The target is a DUF1877 domain-containing protein from Actinomycetes, or possibly one domain of it.

Target sequence: MLMGMIWVGYRRDDLTARQILEDPEQLDELLDSDDDENSVDIDKAWHALHWLLNDNGHPTDDSLSETIFGGESIGEDLGYGPGRLLPADRVRAVARALGQIELNSLRTRMDARAMESAEIYPMIWDEDDVFDSYLAPAYDRLRRFYTAAAAANQAVIQTIC

Starting minibinder sequence: VKELIEERIEELDREVDDPEEMAAALARALEEIADEYNFTLEELGEAFDLMWYYMRKNFPGYDLSDFNRHYRKLRRRLLR

Predicted starting complex, target first:
Amino acid sequence: MLMGMIWVGYRRDDLTARQILEDPEQLDELLDSDDDENSVDIDKAWHALHWLLNDNGHPTDDSLSETIFGGESIGEDLGYGPGRLLPADRVRAVARALGQIELNSLRTRMDARAMESAEIYPMIWDEDDVFDSYLAPAYDRLRRFYTAAAAANQAVIQTIC
Amino acid sequence: VKELIEERIEELDREVDDPEEMAAALARALEEIADEYNFTLEELGEAFDLMWYYMRKNFPGYDLSDFNRHYRKLRRRLLR
Repeated sequence: MLMGMIWVGYRRDDLTARQILEDPEQLDELLDSDDDENSVDIDKAWHALHWLLNDNGHPTDDSLSETIFGGESIGEDLGYGPGRLLPADRVRAVARALGQIELNSLRTRMDARAMESAEIYPMIWDEDDVFDSYLAPAYDRLRRFYTAAAAANQAVIQTIC
Repeated sequence: VKELIEERIEELDREVDDPEEMAAALARALEEIADEYNFTLEELGEAFDLMWYYMRKNFPGYDLSDFNRHYRKLRRRLLR
């Protein structure tokens, strides 16, 4: 039963991320923070973006598979799985892979019928203009977030809440 | 949940036409209804999705990050 799922990523230096991994109670402090500068909210776009990034017919880069769901589990299940830590070296690989993606290639992979058959949450993919009005802006925010994290040599903590 | 939330959305739709004001009103309504009816996590998520879809359809492009944050804080309270 897939309801109420928002993906938020948090970028932190490797030392801070390792401390959270080793003491998951610190994740609660992160999740309660209002830190807009070092986070990205891609709303409900996470499932579709994961599908598009990994269903291009000829995937050759494991880094794309780690963009939404990657890295090591942090502590307990948050209701939709545990938070995940993607370390700085993997973040740099993801940022590089995303930088090689042309937005139009994601648009041409859009297939509302296939996405509905695959039950891609939240099942809005047959609506007019959904790629340009919803997915593309979310993808752009996600790509810029990874670019910034990579430039700062940071890890990314991935959550669905 | 569905009928309750849709009825509240209809009431607010008649009174509010500004997206910032509507998002704030929906956030307040979500918390009030969730508390009054002792919503489960699943019910809270369903209510959130209904309000989310209303905002997406009636105010496309409006940044929902503040509304989403309010929902996430409510959800975390129920998890504890």

All structures and changes in binding described here are predicted, not measured.

The first mutant is E46M/R56K. Binder E46 rests against target M3, while R56 lies on target I124 and forms a salt bridge with E127. The likely effect is that binding gets neither stronger nor weaker. Both new side chains keep these contacts, suggesting that lysine supplies the necessary reach and charge. Edits are carried forward only when they improve the prediction, so the starting sequence remains the best design so far.

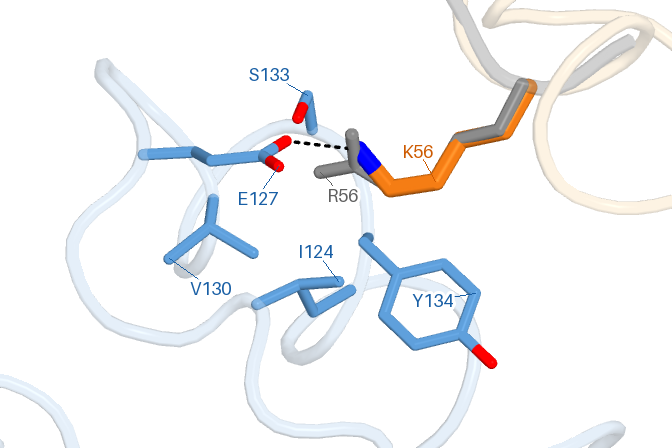
R56K is shown near target I124 and E127, with the old side chain in gray, the new one in orange and target residues in blue. These views use one predicted model apiece and draw its polar contacts as dashes; only those that persist from model to model count as bonds in the text.

In W52V/R69Y, the original tryptophan hydrogen-bonds to target D43 and packs against D43, K44, P122 and Y134, and the arginine pairs with target D34 and D36. Relative to the best design so far, the edits greatly weaken the predicted association. V52 only grazes the target, and Y69 touches D34 without a salt bridge. Valine is probably too small to replace the indole, and tyrosine lacks the charge that suits an acidic loop.

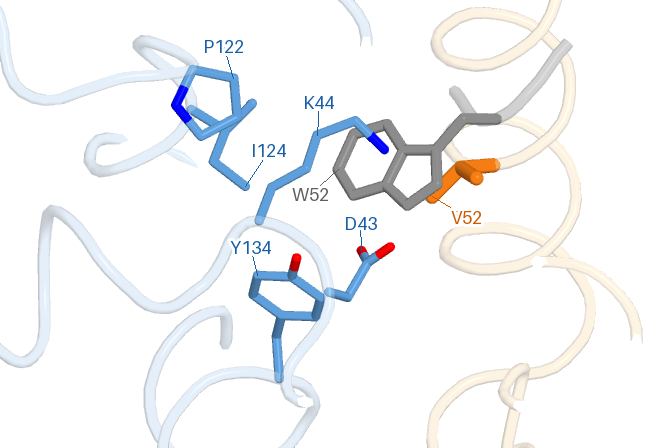
W52V is shown with target D43, K44, P122, I124 and Y134.

N68Y/R72Q changes two residues that sit on target I6. Binder N68 also hydrogen-bonds to target D41 and D43, and R72 extends across target V8 and C161. With these edits in place, the binder is predicted to bind much more loosely. Y68 keeps the bond to D43 but not to D41, and Q72 reaches only C161. Poorer hydrogen bonding and reduced coverage of the target's strands could both contribute.

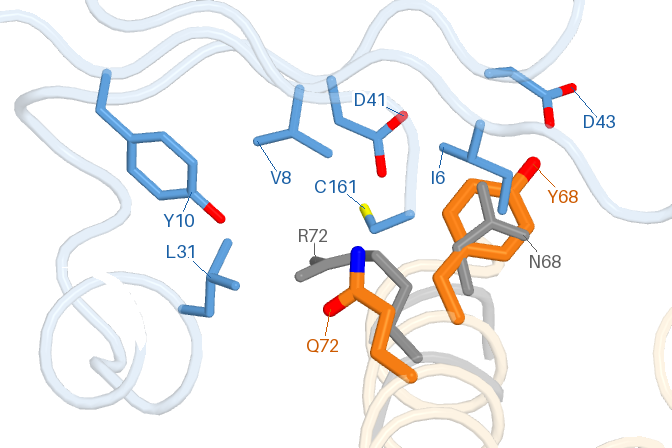
N68Y/R72Q is shown with target I6, V8, D41, D43 and C161.

F48I/R69S replaces a ring lying against target G4 and I6, along with the arginine that pairs with target D34 and D36. The mutant is expected to underperform the best design so far. I48 just brushes G4, and S69 scarcely reaches D34. The lost salt bridges are a plausible cause, although the edits are not tested separately.

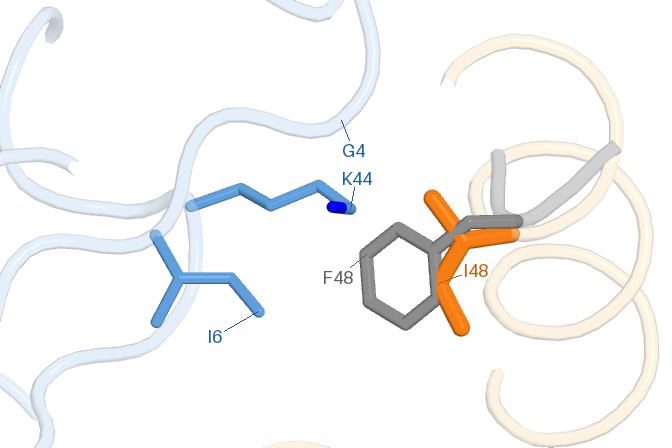
F48I is shown with target G4, I6 and K44.

F48L/K73Y alters the same phenylalanine and a lysine that forms a salt bridge with target D34. Prediction places it about level with the best design so far. L48 still packs against target G4 and I6, while Y73 makes no lasting contact. An aromatic ring thus seems unnecessary at 48, and the K73 salt bridge dispensable, perhaps because binder R69 also engages D34.

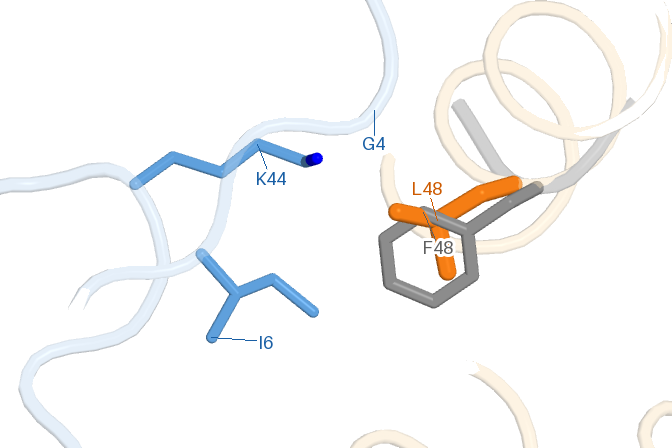
F48L is shown with target G4, I6 and K44.

The next mutant is E42K/E46Y/Y71D/R72I. Binder E42 skims target M1 and M3, E46 contacts M3, Y71 packs on target G4 and hydrogen-bonds to its backbone, and R72 spans target I6, V8 and C161. The likely effect is that binding gets much weaker. Contacts at 42 and 46 change little, but D71 loses hold of the target and I72 misses V8. These last two edits are the likelier causes, as both shorten side chains that reach along the target surface.

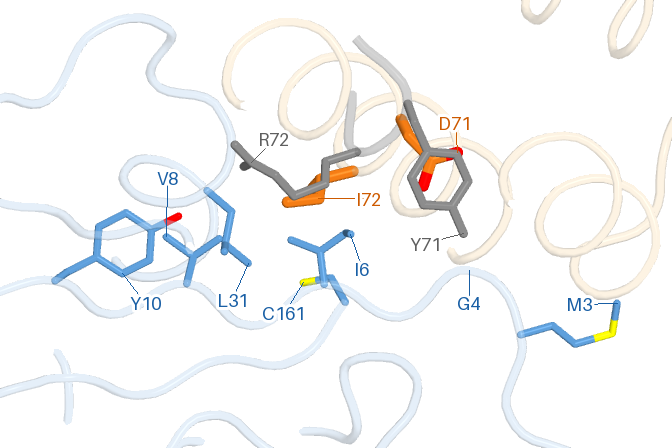
R72I and Y71D are shown with target G4, I6, V8 and C161.

Y71P/R72L is confined to that pair, the tyrosine on target G4 and the arginine on target I6, V8 and C161. Relative to the best design so far, it sharply weakens the modelled association. P71 has no stable contact, and L72 also misses V8. Hydrophobicity alone apparently does not restore arginine's reach, and proline may additionally distort the binder's fourth helix.

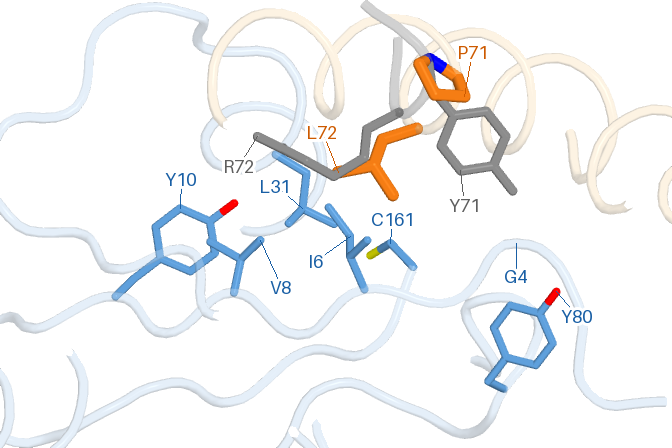
R72L/Y71P is shown with target G4, I6, V8 and C161.

G45L/W52I/Y71G/K73H changes a glycine lying just beside target M3 and G4, the tryptophan between target D43 and Y134, the tyrosine on target G4 and the lysine paired with target D34. Carrying these edits, the binder is expected to bind far more loosely. No reliable bound arrangement emerges, so new contacts cannot be assigned. Removing two large aromatic side chains is a plausible cause, and leucine at 45 might add crowding.

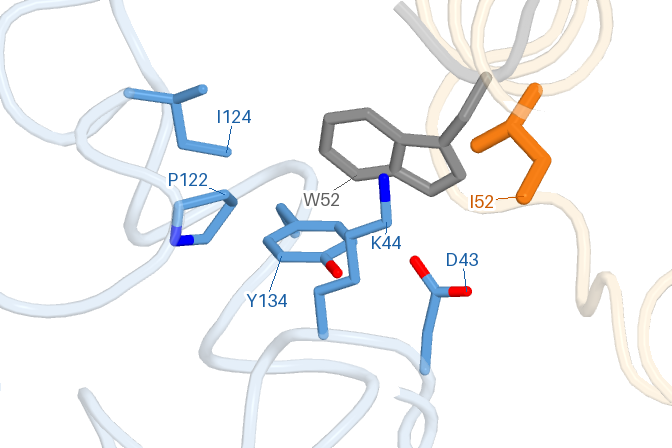
W52I is shown with target D43, K44, P122, I124 and Y134.

In E10A/S65R, the original glutamate has no persistent target contact, and the serine only grazes target D41. The mutant is predicted to outperform the best design so far, and both edits are carried forward. R65 packs against target D36 and forms a salt bridge with it, while A10 stays out of the interface. A long, positive side chain probably suits this acidic loop, though removing the glutamate may also help against a negatively charged target.

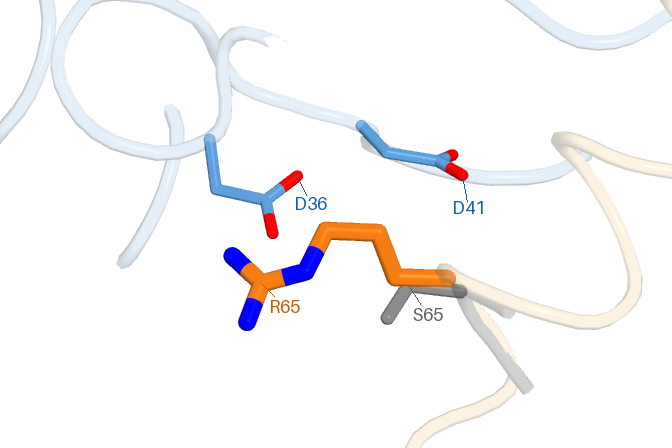
S65R is shown with target D36 and D41.

E42V/K57N/R65N/R75S is made on this new background. Binder E42 is barely in contact, K57 and R65 pair with target E127 and D36 respectively, and R75 bonds to the backbone of target L78 while packing on Y80 and C161. Prediction places the mutant below the best design so far. V42, N57 and N65 merely brush the target, and S75 loses contact. Shortening three basic side chains probably costs both packing and electrostatic attraction.

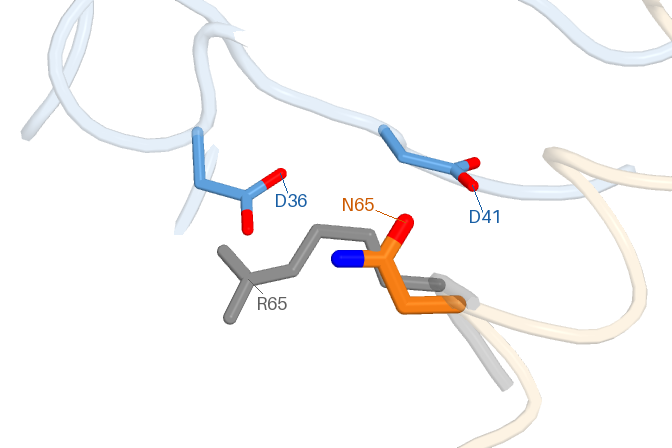
R65N is shown with target D36 and D41.

F48S/Y53L removes two rings, one against target G4, I6 and K44, the other packed on target I124 and E127 and hydrogen-bonded to E127. The likely effect is that binding stays about the same. S48 has no steady partner and L53 makes only glancing contact, but binder E46 and D49 now pack against target L2, which may compensate. This tolerance suggests that R69S mattered more than F48I in their shared mutant.

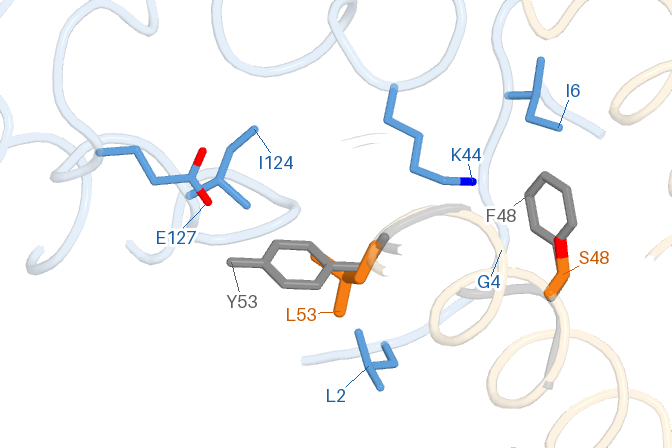
Y53L/F48S is shown with target L2, G4, I6, K44, I124 and E127.

In D17S/L44F/Y62Q/L79M, the first three positions have no consistent target contact, and binder L79 lightly touches target L78. Relative to the best design so far, the edits strengthen the predicted association, and all four are kept. M79 now packs against target L78, and binder R76 gains a hydrogen bond to the backbone of target L31. However, binder R65 trades its D36 salt bridge for packing on target D41, and R76 loses a salt bridge to target D28. Methionine's reach may help, but the contacts do not fully explain the gain, and the other edits could act through the binder's fold.

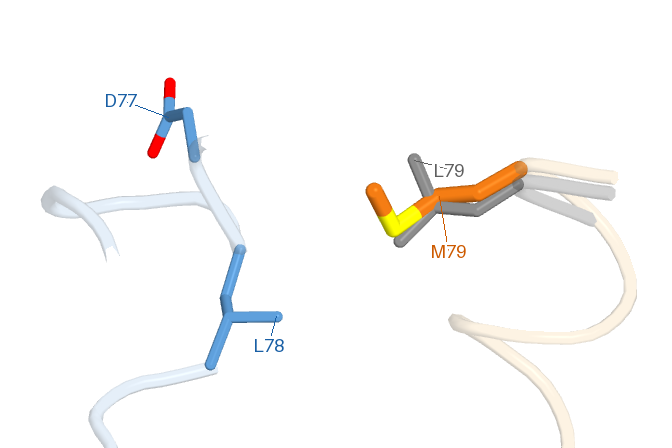
L79M is shown with target D77 and L78.

R65L/Y71V/R75G/R80N follows. Binder R65 rests on target D41, Y71 and R75 bond to the backbones of target G4 and L78, and R80 skims target D28 and D32. With these edits, the binder is modelled to bind much more loosely. L65 still meets D41, but the other three positions have no lasting contact. The loss of both backbone hydrogen bonds and three positive charges probably contributes.

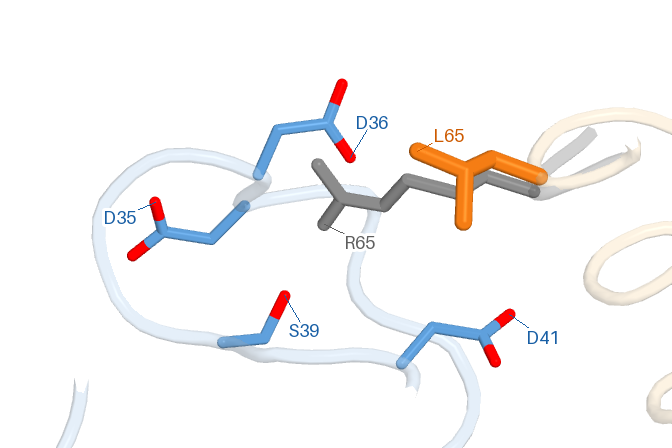
R65L is shown with target D35, D36, S39 and D41.

W52R/R75F replaces the tryptophan that bonds to target D43 and packs against D43, K44, P122, I124 and Y134, and the arginine bonded to target L78. The mutant is expected to underperform the best design so far by a wide margin. F75 exchanges its hydrogen bond for packing on target M5, G79 and C161. R52 forms a salt bridge with D43, but gives up the broad packing and brings a positive charge close to K44. As with valine and isoleucine, the missing indole is the likeliest problem.

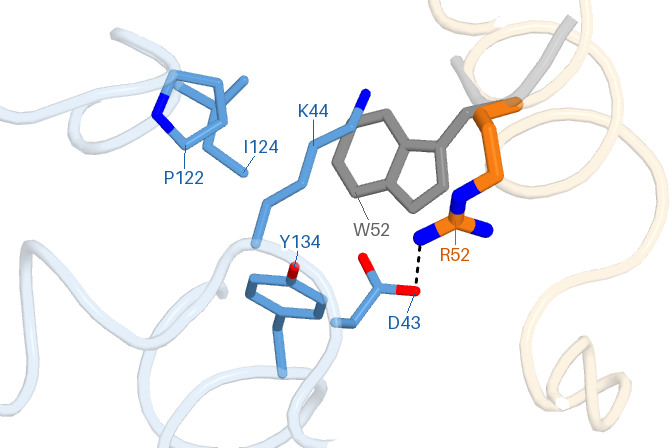
W52R is shown with target D43, K44, P122, I124 and Y134.

In F48L/R65L/R76V/R80E, the original F48 lies on target G4, I6 and K44, R65 on target D41, and R80 near target D28 and D32. Binder R76 packs on target L31 and D32, bonding to the backbone of the first and forming a salt bridge with the second. Prediction places the mutant far below the best design so far. L48, L65 and V76 retain most of the packing, but V76 makes neither polar interaction and E80 has no stable contact. Since F48L was tolerated earlier, the likelier cause is replacing three arginines, one with an acid, opposite an acidic surface.

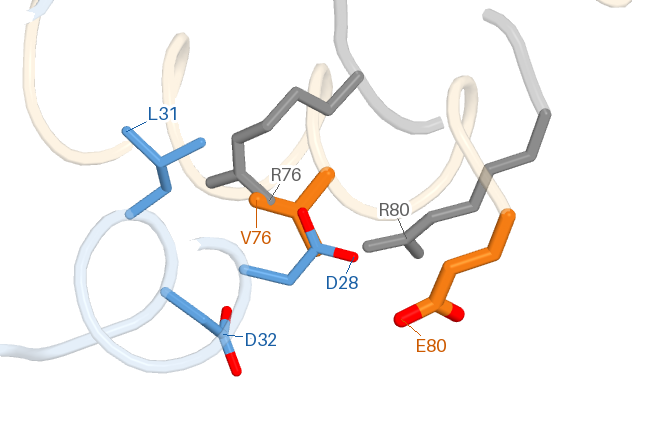
R76V and R80E are shown with target D28, L31 and D32.

D66S/R69K changes an aspartate close to the like-charged target D35 and an arginine that now pairs with target D34 and D35. The likely effect is that binding gets weaker. S66 has no steady contact, and K69 pairs with D34 and D36, so the local contacts do not explain the decline. Elsewhere, binder R65 approaches the like-charged target R141, and binder D49 loses a hydrogen bond to target Y121, which may indicate a less favorable fit.

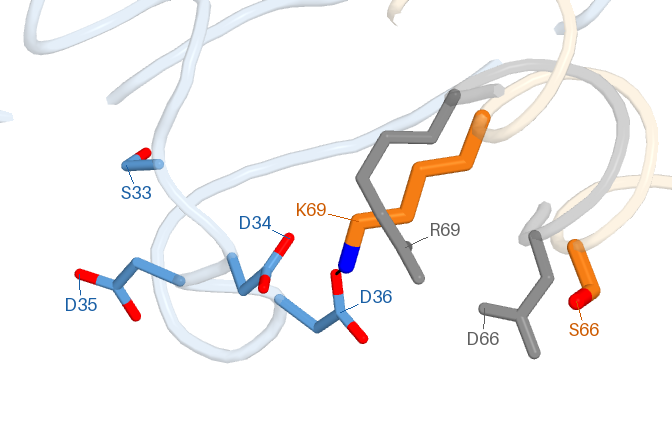
R69K/D66S is shown with target S33, D34, D35 and D36.

R69S/R72D replaces the arginine paired with target D34 and D35 and the one that covers target I6, V8 and C161 and now hydrogen-bonds to T159. Relative to the best design so far, it greatly weakens the predicted association. The complex cannot be modelled with confidence. Presumably serine cannot maintain the salt bridges, and a short, charged aspartate is ill suited to the largely nonpolar strand surface.

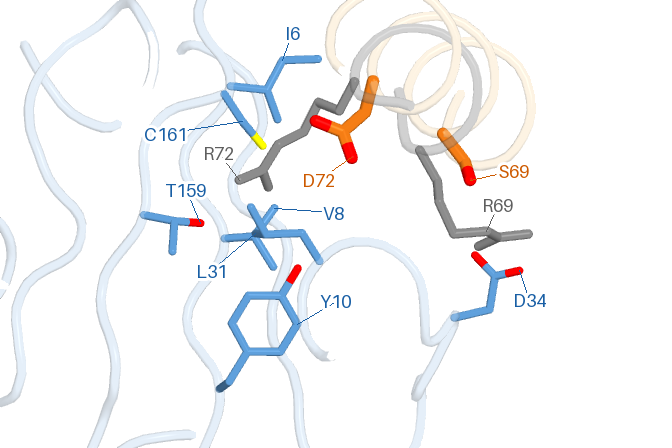
R72D/R69S is shown with target I6, V8, D34, T159 and C161.

The best design overall carries E10A/D17S/L44F/Y62Q/S65R/L79M. It is predicted to bind better than the starting design, with a confidently modelled interface.

Final sequence: VKELIEERIAELDREVSDPEEMAAALARALEEIADEYNFTLEEFGEAFDLMWYYMRKNFPGQDLRDFNRHYRKLRRRLMR

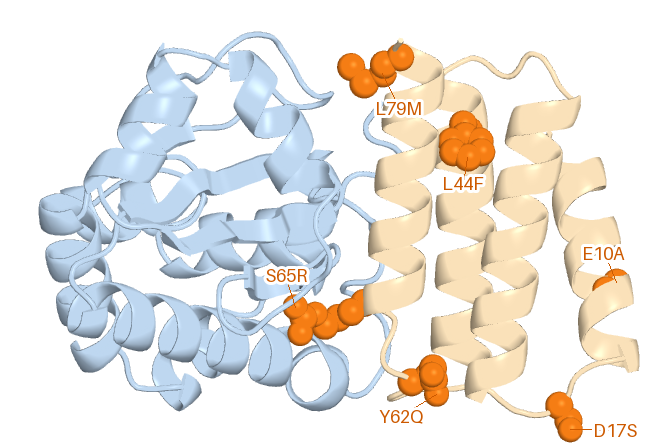
The final complex is shown with the target in pale blue, the binder in pale orange and side chains that differ from the start as orange spheres.

The predictions favor a binder whose third and fourth helices combine large aromatic side chains with long, basic ones, although every mutant has several edits and individual roles are inferred. They favor tryptophan at 52 to span target D43 through K44, P122, I124 and Y134, tyrosine at 71 for the backbone of target G4, and arginine at 72 across target I6, V8 and C161. Asparagine at 68 suits target D41 and D43. Binder D49, never edited, links target G4, K44 and Y121 in the final model.

Around this center, arginines at 65, 69 and 76 complement the target's acidic stretch from D32 to D41, while arginine at 75 and methionine at 79 engage target L78. Binder positions 46, 48, 53 and 73 appear more tolerant, and 56 accepts lysine. The predictions argue against replacing W52 or Y71 with smaller side chains, shortening R72, or putting neutral or acidic residues in place of the arginines that face the target's carboxylates.